A lone arginine on a loop stands out at this site on a glutaredoxin domain-containing protein, where helices and strands otherwise offer hydrophobic, polar and acidic side chains. The binder is a 123-residue nanobody.

Target sequence: MALRCNMRPVSAATTSRRSAIAVTKPASVSRNFAVRVSASAGPVNGMSPELKKSIDDLIATNKIVVFMKGTRQFPMCGFSNTVVQILNVMEVPYQTVNILEDDAVRSGMKEYSQWPTFPQVYINGEFFGGCDIMIEAYQSGELKEQLEIALNS

Starting nanobody: QVQLQESGGGLVQAGGSLRLSCTASGRSFLLIRIGWFRQAPGKDREFVAAINWEDDSTDNAGSVKGRFTISRDNAKNTVYLQMNSLKPEDTAVYYCAAAADGYTTEPSKFRYWGQGTQVTVSS

All structures here are modelled, and all effects on binding are computed from them rather than measured. Numbering runs sequentially along each chain, not by an antibody scheme. Each candidate is made from, and compared with, the best design so far, called the parent.

At the start, the binder's CDR1 loop lies against a target helix, CDR2 meets target Arg72 and Thr96, and CDR3 reaches from target Asp57 to Gln95.

## Candidate 1: D101N

Q: Is D101N, in CDR3, harmful or helpful to the complex?

A: Very harmful, by prediction. Binder Asp101 rests against target Thr61 and hydrogen-bonds to it. Asparagine has nearly the same shape but no charge, and the candidate has no reliable docked position. The carboxylate may be the better partner for threonine.

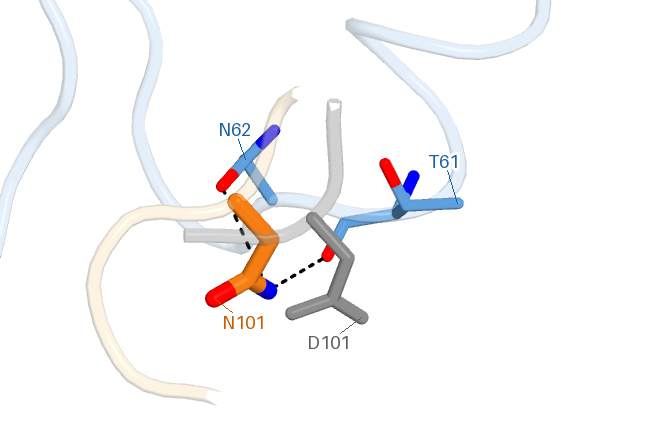
D101N is shown with the old side chain in gray, the new one in orange, and target Thr61 and Asn62 in blue. Throughout, dashed lines are the polar contacts of just the one model drawn; the text goes by what most predictions agree on, which may be fewer bonds.

## Candidate 2: D101Y

Q: Which tag fits the D101Y candidate: better, worse or tie?

A: Worse, by a wide predicted margin. Tyrosine can form hydrogen bonds, but it puts a large ring where a short acid meets target Thr61. No dependable pose emerges to show what the ring does.

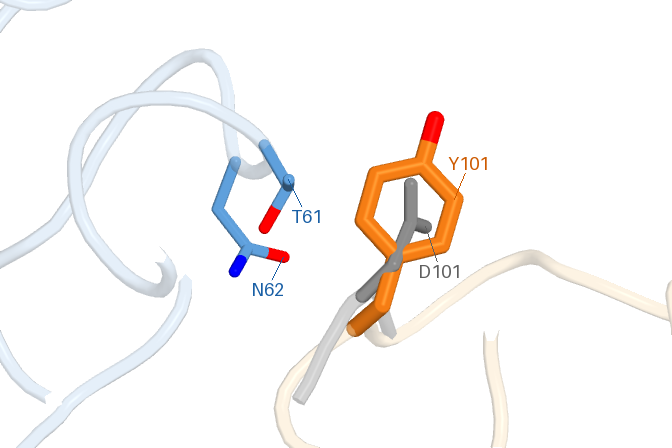
D101Y is shown beside target Thr61 and Asn62.

## Candidate 3: A100R and Y103F

Q: Would you keep or drop a candidate with A100R and Y103F in CDR3?

A: Drop it; predicted binding suffers badly. In the parent, binder Ala100 makes a backbone hydrogen bond to target Asn62, while binder Tyr103 touches target Pro93 and hydrogen-bonds to Gln95. The edits add a long cation and remove a hydroxyl. The resulting pose is uncertain, and either could be responsible.

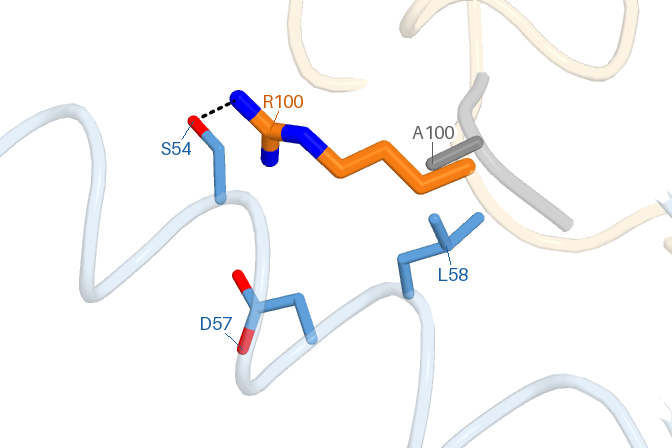
A100R is shown with target Ser54, Asp57 and Leu58.

## Candidate 4: E54Y and D101H

Q: In what direction, if any, would E54Y with D101H move binding?

A: Sharply downward, in the prediction. Binder Glu54, in CDR2, lies against target Arg72 and Thr96 and hydrogen-bonds to Gln73 and Thr96. With rings replacing both it and binder Asp101, no convincing complex forms. Given the earlier candidates, losing Asp101 could be enough.

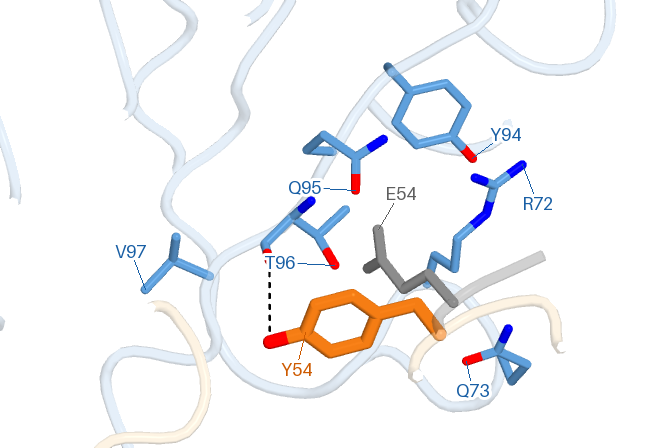
E54Y is shown among target Arg72, Gln73 and Tyr94 through Val97.

## Candidate 5: F29I

Q: Does F29I, in CDR1, harm or help the complex?

A: It is predicted to harm it. Binder Phe29 covers target Leu51, Ser54, Ile55, Leu58 and Val97, a mostly hydrophobic patch suited to a ring. Isoleucine finds no lasting contact, and the binder shifts. Its Ala100 now touches target Asp57, but its Arg27 loses a salt bridge to target Asp102.

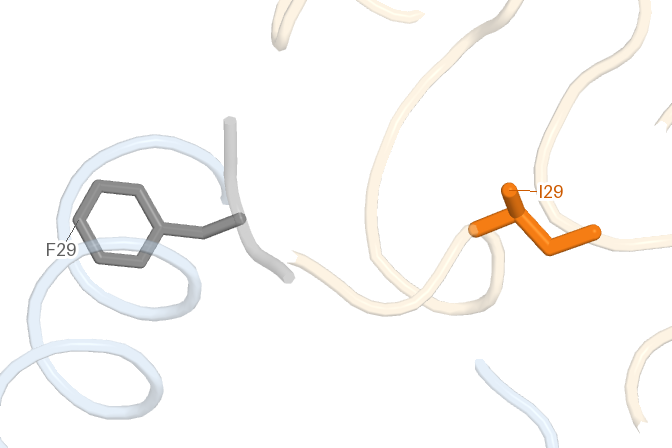
F29I is shown with the old binder overlaid on the new pose and no target residue near enough to draw.

## Candidate 6: N52D and G102T

Q: Is the candidate with N52D and G102T better, worse or a tie?

A: Far worse, as computed. Binder Asn52, in CDR2, only grazes target Gln95, while the backbone of binder Gly102 hydrogen-bonds to target Asn62. A branched threonine might disturb that backbone, but without a trustworthy pose its effect cannot be separated from that of the new charge.

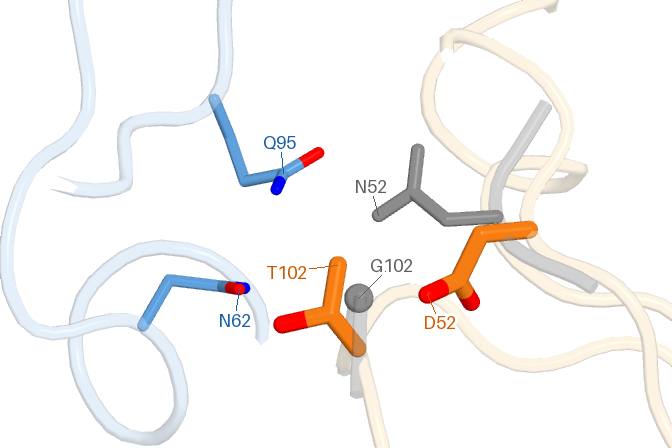
G102T and N52D are shown with target Asn62 and Gln95.

## Candidate 7: I32A and G102Q

Q: Should a candidate carrying I32A and G102Q be kept or dropped?

A: Dropped; modelled binding falls steeply. Binder Ile32, in CDR1, presses on target Gln95, which alanine hardly reaches. Binder Gln102 hydrogen-bonds to target Asn62, but glycine's backbone bond is gone. Either loss may matter, and a new contact between binder Arg111 and target Lys53 does not compensate.

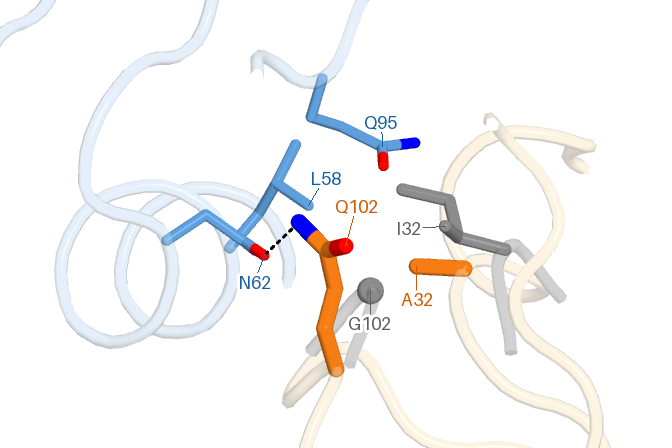
G102Q and I32A are shown with target Leu58, Asn62 and Gln95.

## Candidate 8: F29V

Q: Which way, if at all, would F29V move binding?

A: Upward, by prediction, and this becomes the parent. Binder Val29 leaves the phenylalanine's patch for target Glu101, Asp102 and Val105, while binder Leu30 settles on target Ser54, Ile55 and Val105. Sharing the surface between two aliphatic residues apparently outweighs the losses, which include binder Arg27's salt bridge and binder Tyr103's contact with target Pro93. The contacts do not explain why the similar isoleucine behaves differently.

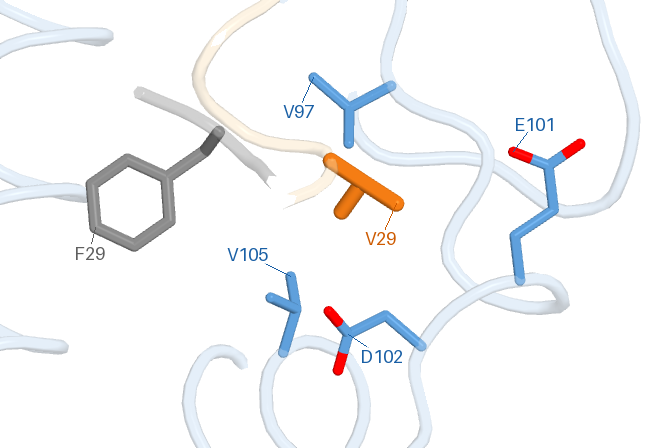
F29V is shown with target Val97, Glu101, Asp102 and Val105, the old binder overlaid on the new pose.

## Candidate 9: S28T and A100Y

Q: Are S28T and A100Y together harmful or helpful?

A: Harmful, in the model. Binder position 28, in CDR1, has no stable contact either way. Like alanine, binder Tyr100 meets target Leu58 and Asn62, and it adds Ser54 and Asp57. Elsewhere, binder Val29 leaves target Val105 and binder Asp55 loses its salt bridge to target Arg72, which may outweigh the gains.

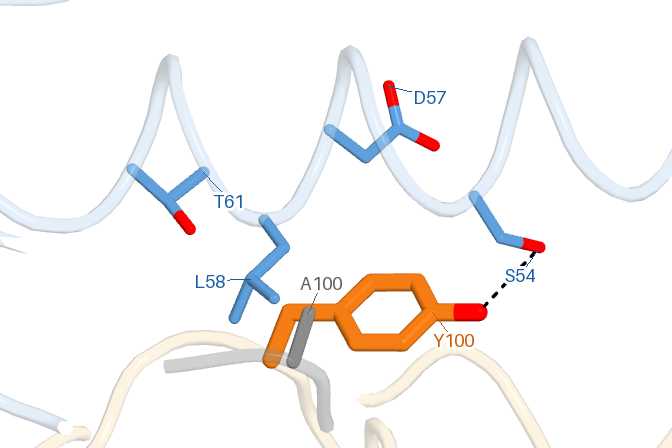
A100Y is shown with target Ser54, Asp57, Leu58 and Thr61.

## Candidate 10: D101K

Q: How would you tag D101K: better, worse or tie?

A: Worse, by prediction. Binder Lys101 still lies against target Thr61, but its hydrogen bond now goes to that residue's backbone. The charge is reversed and the chain longer, again suggesting that a short acid fits best here.

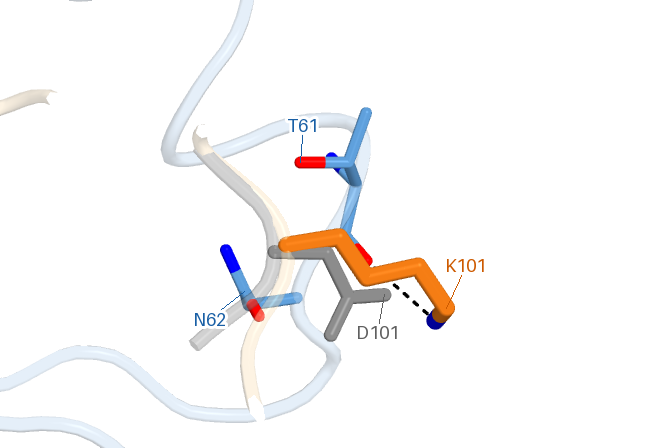
D101K is shown beside target Thr61 and Asn62.

## Candidate 11: D101T and K109N

Q: Would you keep or drop the CDR3 pair D101T and K109N?

A: Drop it; expected binding is much weaker, with no settled pose. Binder Lys109 only brushes target Thr61, whereas binder Asp101 hydrogen-bonds to it. That makes D101T the likelier cause, though the pair does not isolate it.

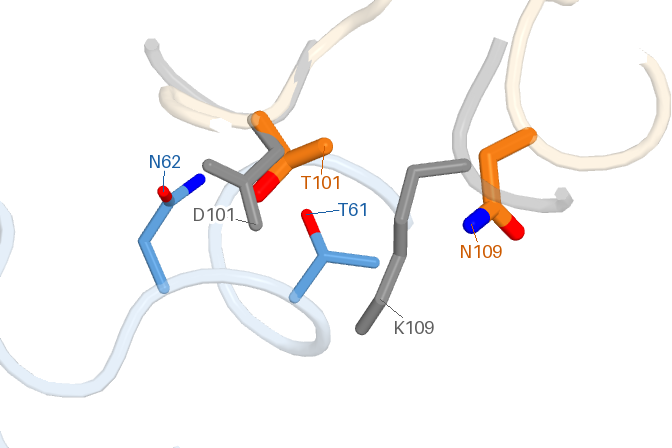
D101T and K109N are shown with target Thr61 and Asn62.

## Candidate 12: D55S and G102Q

Q: In what direction, if any, would D55S with G102Q shift binding?

A: Downward, as modelled. Binder Gln102 keeps the backbone bond to target Asn62 and adds another hydrogen bond. In CDR2, however, neutral Ser55 cannot replace aspartate's salt bridge to target Arg72. Hydrogen bonds from binder Asn52 to target Gln95 and binder Tyr103 to target Arg72 also disappear, so the polar losses may dominate.

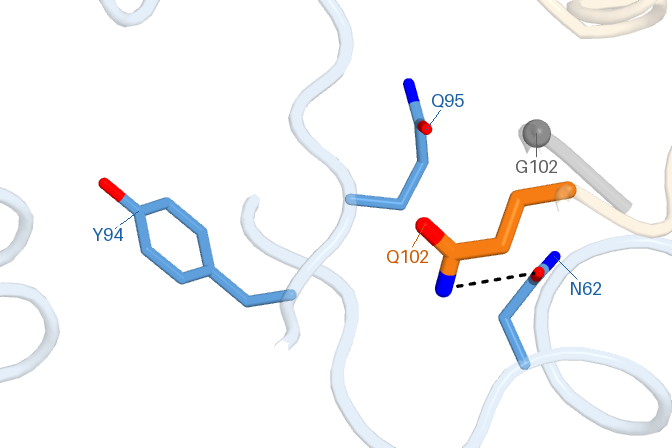
G102Q is shown with target Asn62, Tyr94 and Gln95.

## Candidate 13: D55E and R111V

Q: Is D55E combined with R111V harmful or helpful?

A: Helpful, by prediction, and both edits join F29V in the parent. Binder Glu55 keeps the salt bridge to target Arg72 with a longer reach, while Val111 in CDR3 gives up arginine's bridge to target Asp57. Binder Arg27 now pairs with target Glu101, and binder Val29 and Tyr103 gain contacts with target Val97 and Gln95, respectively. These adjustments may explain the gain, but neither edit can claim it alone.

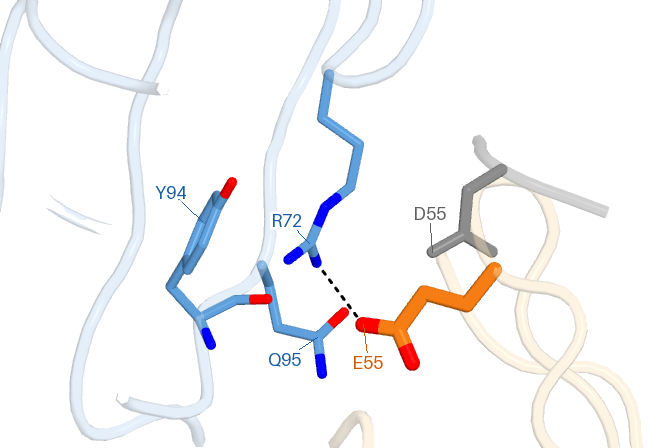
D55E is shown with target Arg72, Tyr94 and Gln95.

## Candidate 14: E54S

Q: Does E54S rate as better, worse or a tie?

A: Much worse, in the prediction. In this parent, binder Glu54 sits near target Glu101, so a neutral serine might be expected to relieve repulsion. Instead, the binder cannot be placed with confidence. The contacts do not explain this.

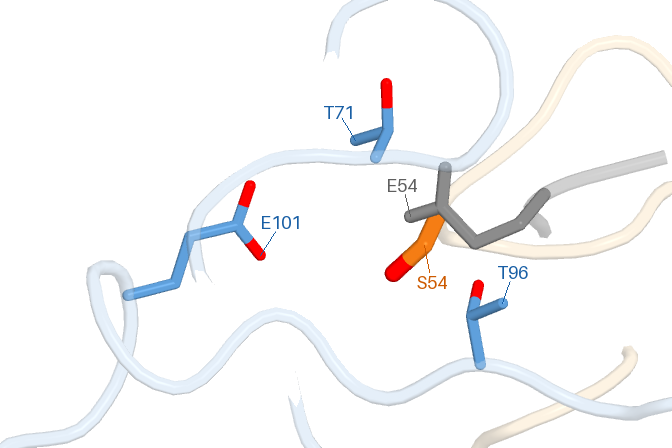
E54S is shown with target Thr71, Thr96 and Glu101.

## Candidate 15: A100L and G102Q

Q: Is A100L with G102Q a candidate to keep or to drop?

A: Drop it; computed binding suffers greatly. Binder Leu100 reaches only the target residues that alanine already does, while binder Gln102 loses the backbone bond to target Asn62. The binder repositions, and its Leu30 comes away from target Ile55 and Val105, plausibly a costly loss of hydrophobic contact.

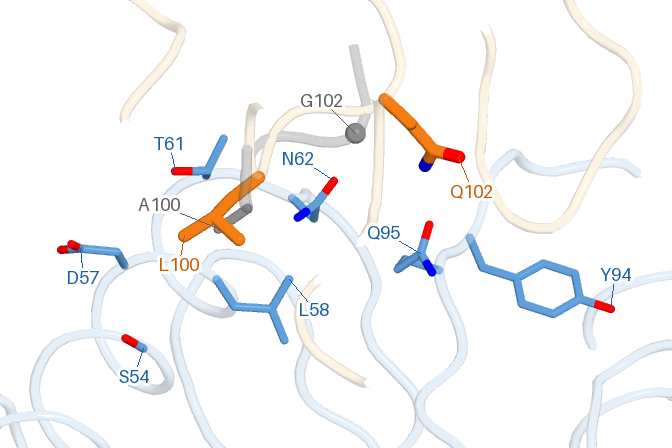
A100L and G102Q are shown with target residues including Asp57, Leu58, Asn62 and Gln95.

## Candidate 16: E54S and A100Y

Q: Which way, if any, would E54S with A100Y move binding?

A: Upward, as predicted, and both edits pass into the parent. Binder Ser54 removes the charge near target Glu101 and only skims Gln73 and Thr96. Binder Tyr100 keeps alanine's contacts and adds packing and a hydrogen bond to target Ser54, a fitting use of a ring with a polar tip. Binder Leu30 also gains target Leu58.

E54S alone does poorly on the same parent, so Tyr100 makes the difference here. Yet A100Y loses alongside S28T on an earlier parent, so its value appears to depend on context.

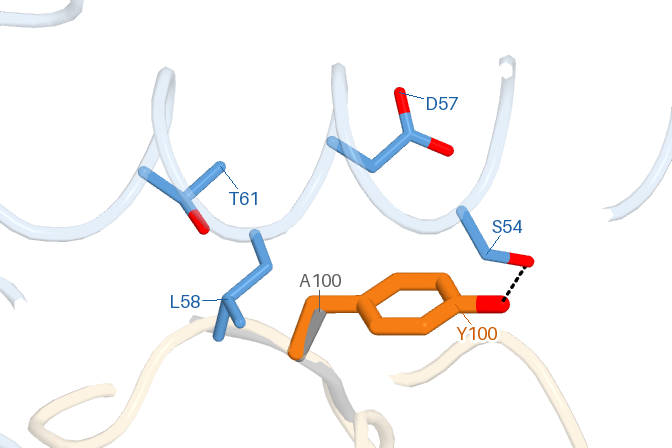
A100Y is shown against target Ser54, Asp57, Leu58 and Thr61.

## Candidate 17: S28T and Y103G

Q: Do S28T and Y103G harm or help the complex?

A: They are predicted to harm it. Binder Tyr103 lies on target Pro93 and Gln95 and hydrogen-bonds to Gln95 and the Tyr94 backbone. Glycine retains none of this. Binder Ser28 has only a faint contact with target Asp102 to lose, so the missing ring is the likelier cause.

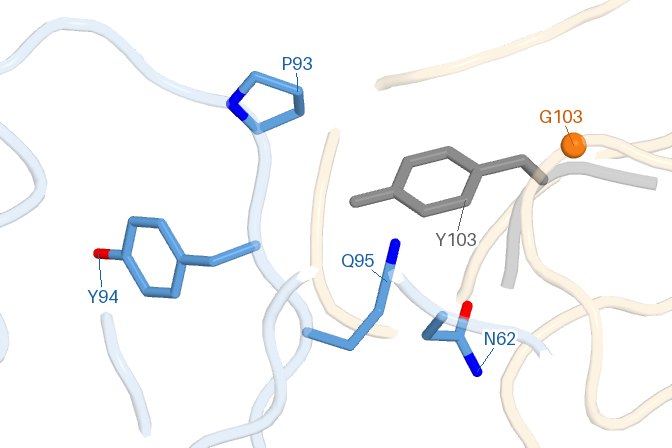
Y103G is shown with target Asn62, Pro93, Tyr94 and Gln95.

## Candidate 18: L30F and Y100D

Q: Which tag suits L30F with Y100D: better, worse or tie?

A: Far worse, by prediction, with no credible pose. Binder Leu30 nestles among target Ser54, Ile55, Leu58, Phe67 and Val105, where phenylalanine may be too bulky. Y100D replaces a well-packed ring with an acid near target Asp57. Either could account for the result.

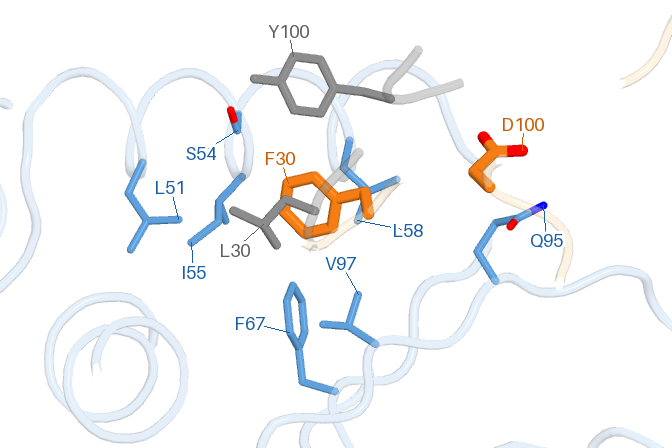
L30F and Y100D are shown with target residues including Ser54, Ile55, Leu58 and Phe67.

## The final design

The best design is candidate 16, which carries F29V, E54S, D55E, A100Y and R111V. It is predicted to bind far better than the starting nanobody, and its interface is modelled with confidence.

Final sequence: QVQLQESGGGLVQAGGSLRLSCTASGRSVLLIRIGWFRQAPGKDREFVAAINWSEDSTDNAGSVKGRFTISRDNAKNTVYLQMNSLKPEDTAVYYCAAAYDGYTTEPSKFVYWGQGTQVTVSS

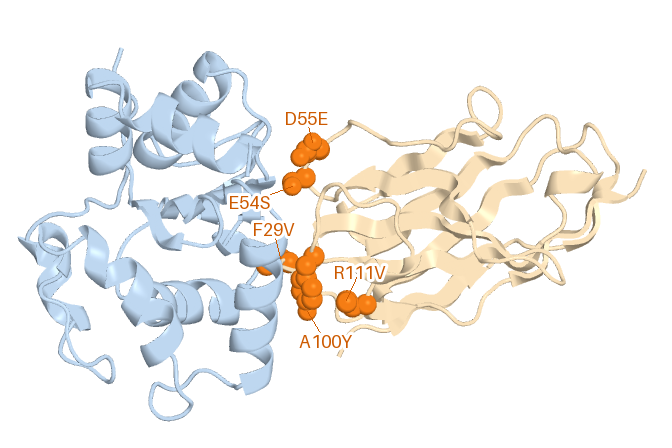
The final complex is shown with the target in pale blue, the binder in pale orange, and side chains that differ from the start as orange spheres.

## What the target wants

In CDR1, the predictions favor aliphatic side chains. Binder Val29 sits by target Val97 and Val105, binder Leu30 covers the hydrophobic patch around target Ile55 and Phe67, and binder Ile32 meets target Leu58 and Gln95.

In CDR2, they favor an acid at position 55 to pair with target Arg72, and Asn52 to hydrogen-bond to target Gln95. Serine at binder position 54 is favored only together with Tyr100.

In CDR3, they favor two tyrosines that combine packing with hydrogen bonds: Tyr100 along the target helix at Ser54, Asp57 and Leu58, and Tyr103 across target Pro93 to Gln95. Between them, binder Asp101 rests on target Thr61, and the backbones of binder residues 100 and 102 hold target Asn62.

The predictions argue against replacing binder Asp101 or putting isoleucine at binder position 29. Candidates that replace binder Gly102, enlarge Leu30, trim Ile32 or Tyr103, or neutralize position 55 also fare worse, although each of those changes comes paired with another edit.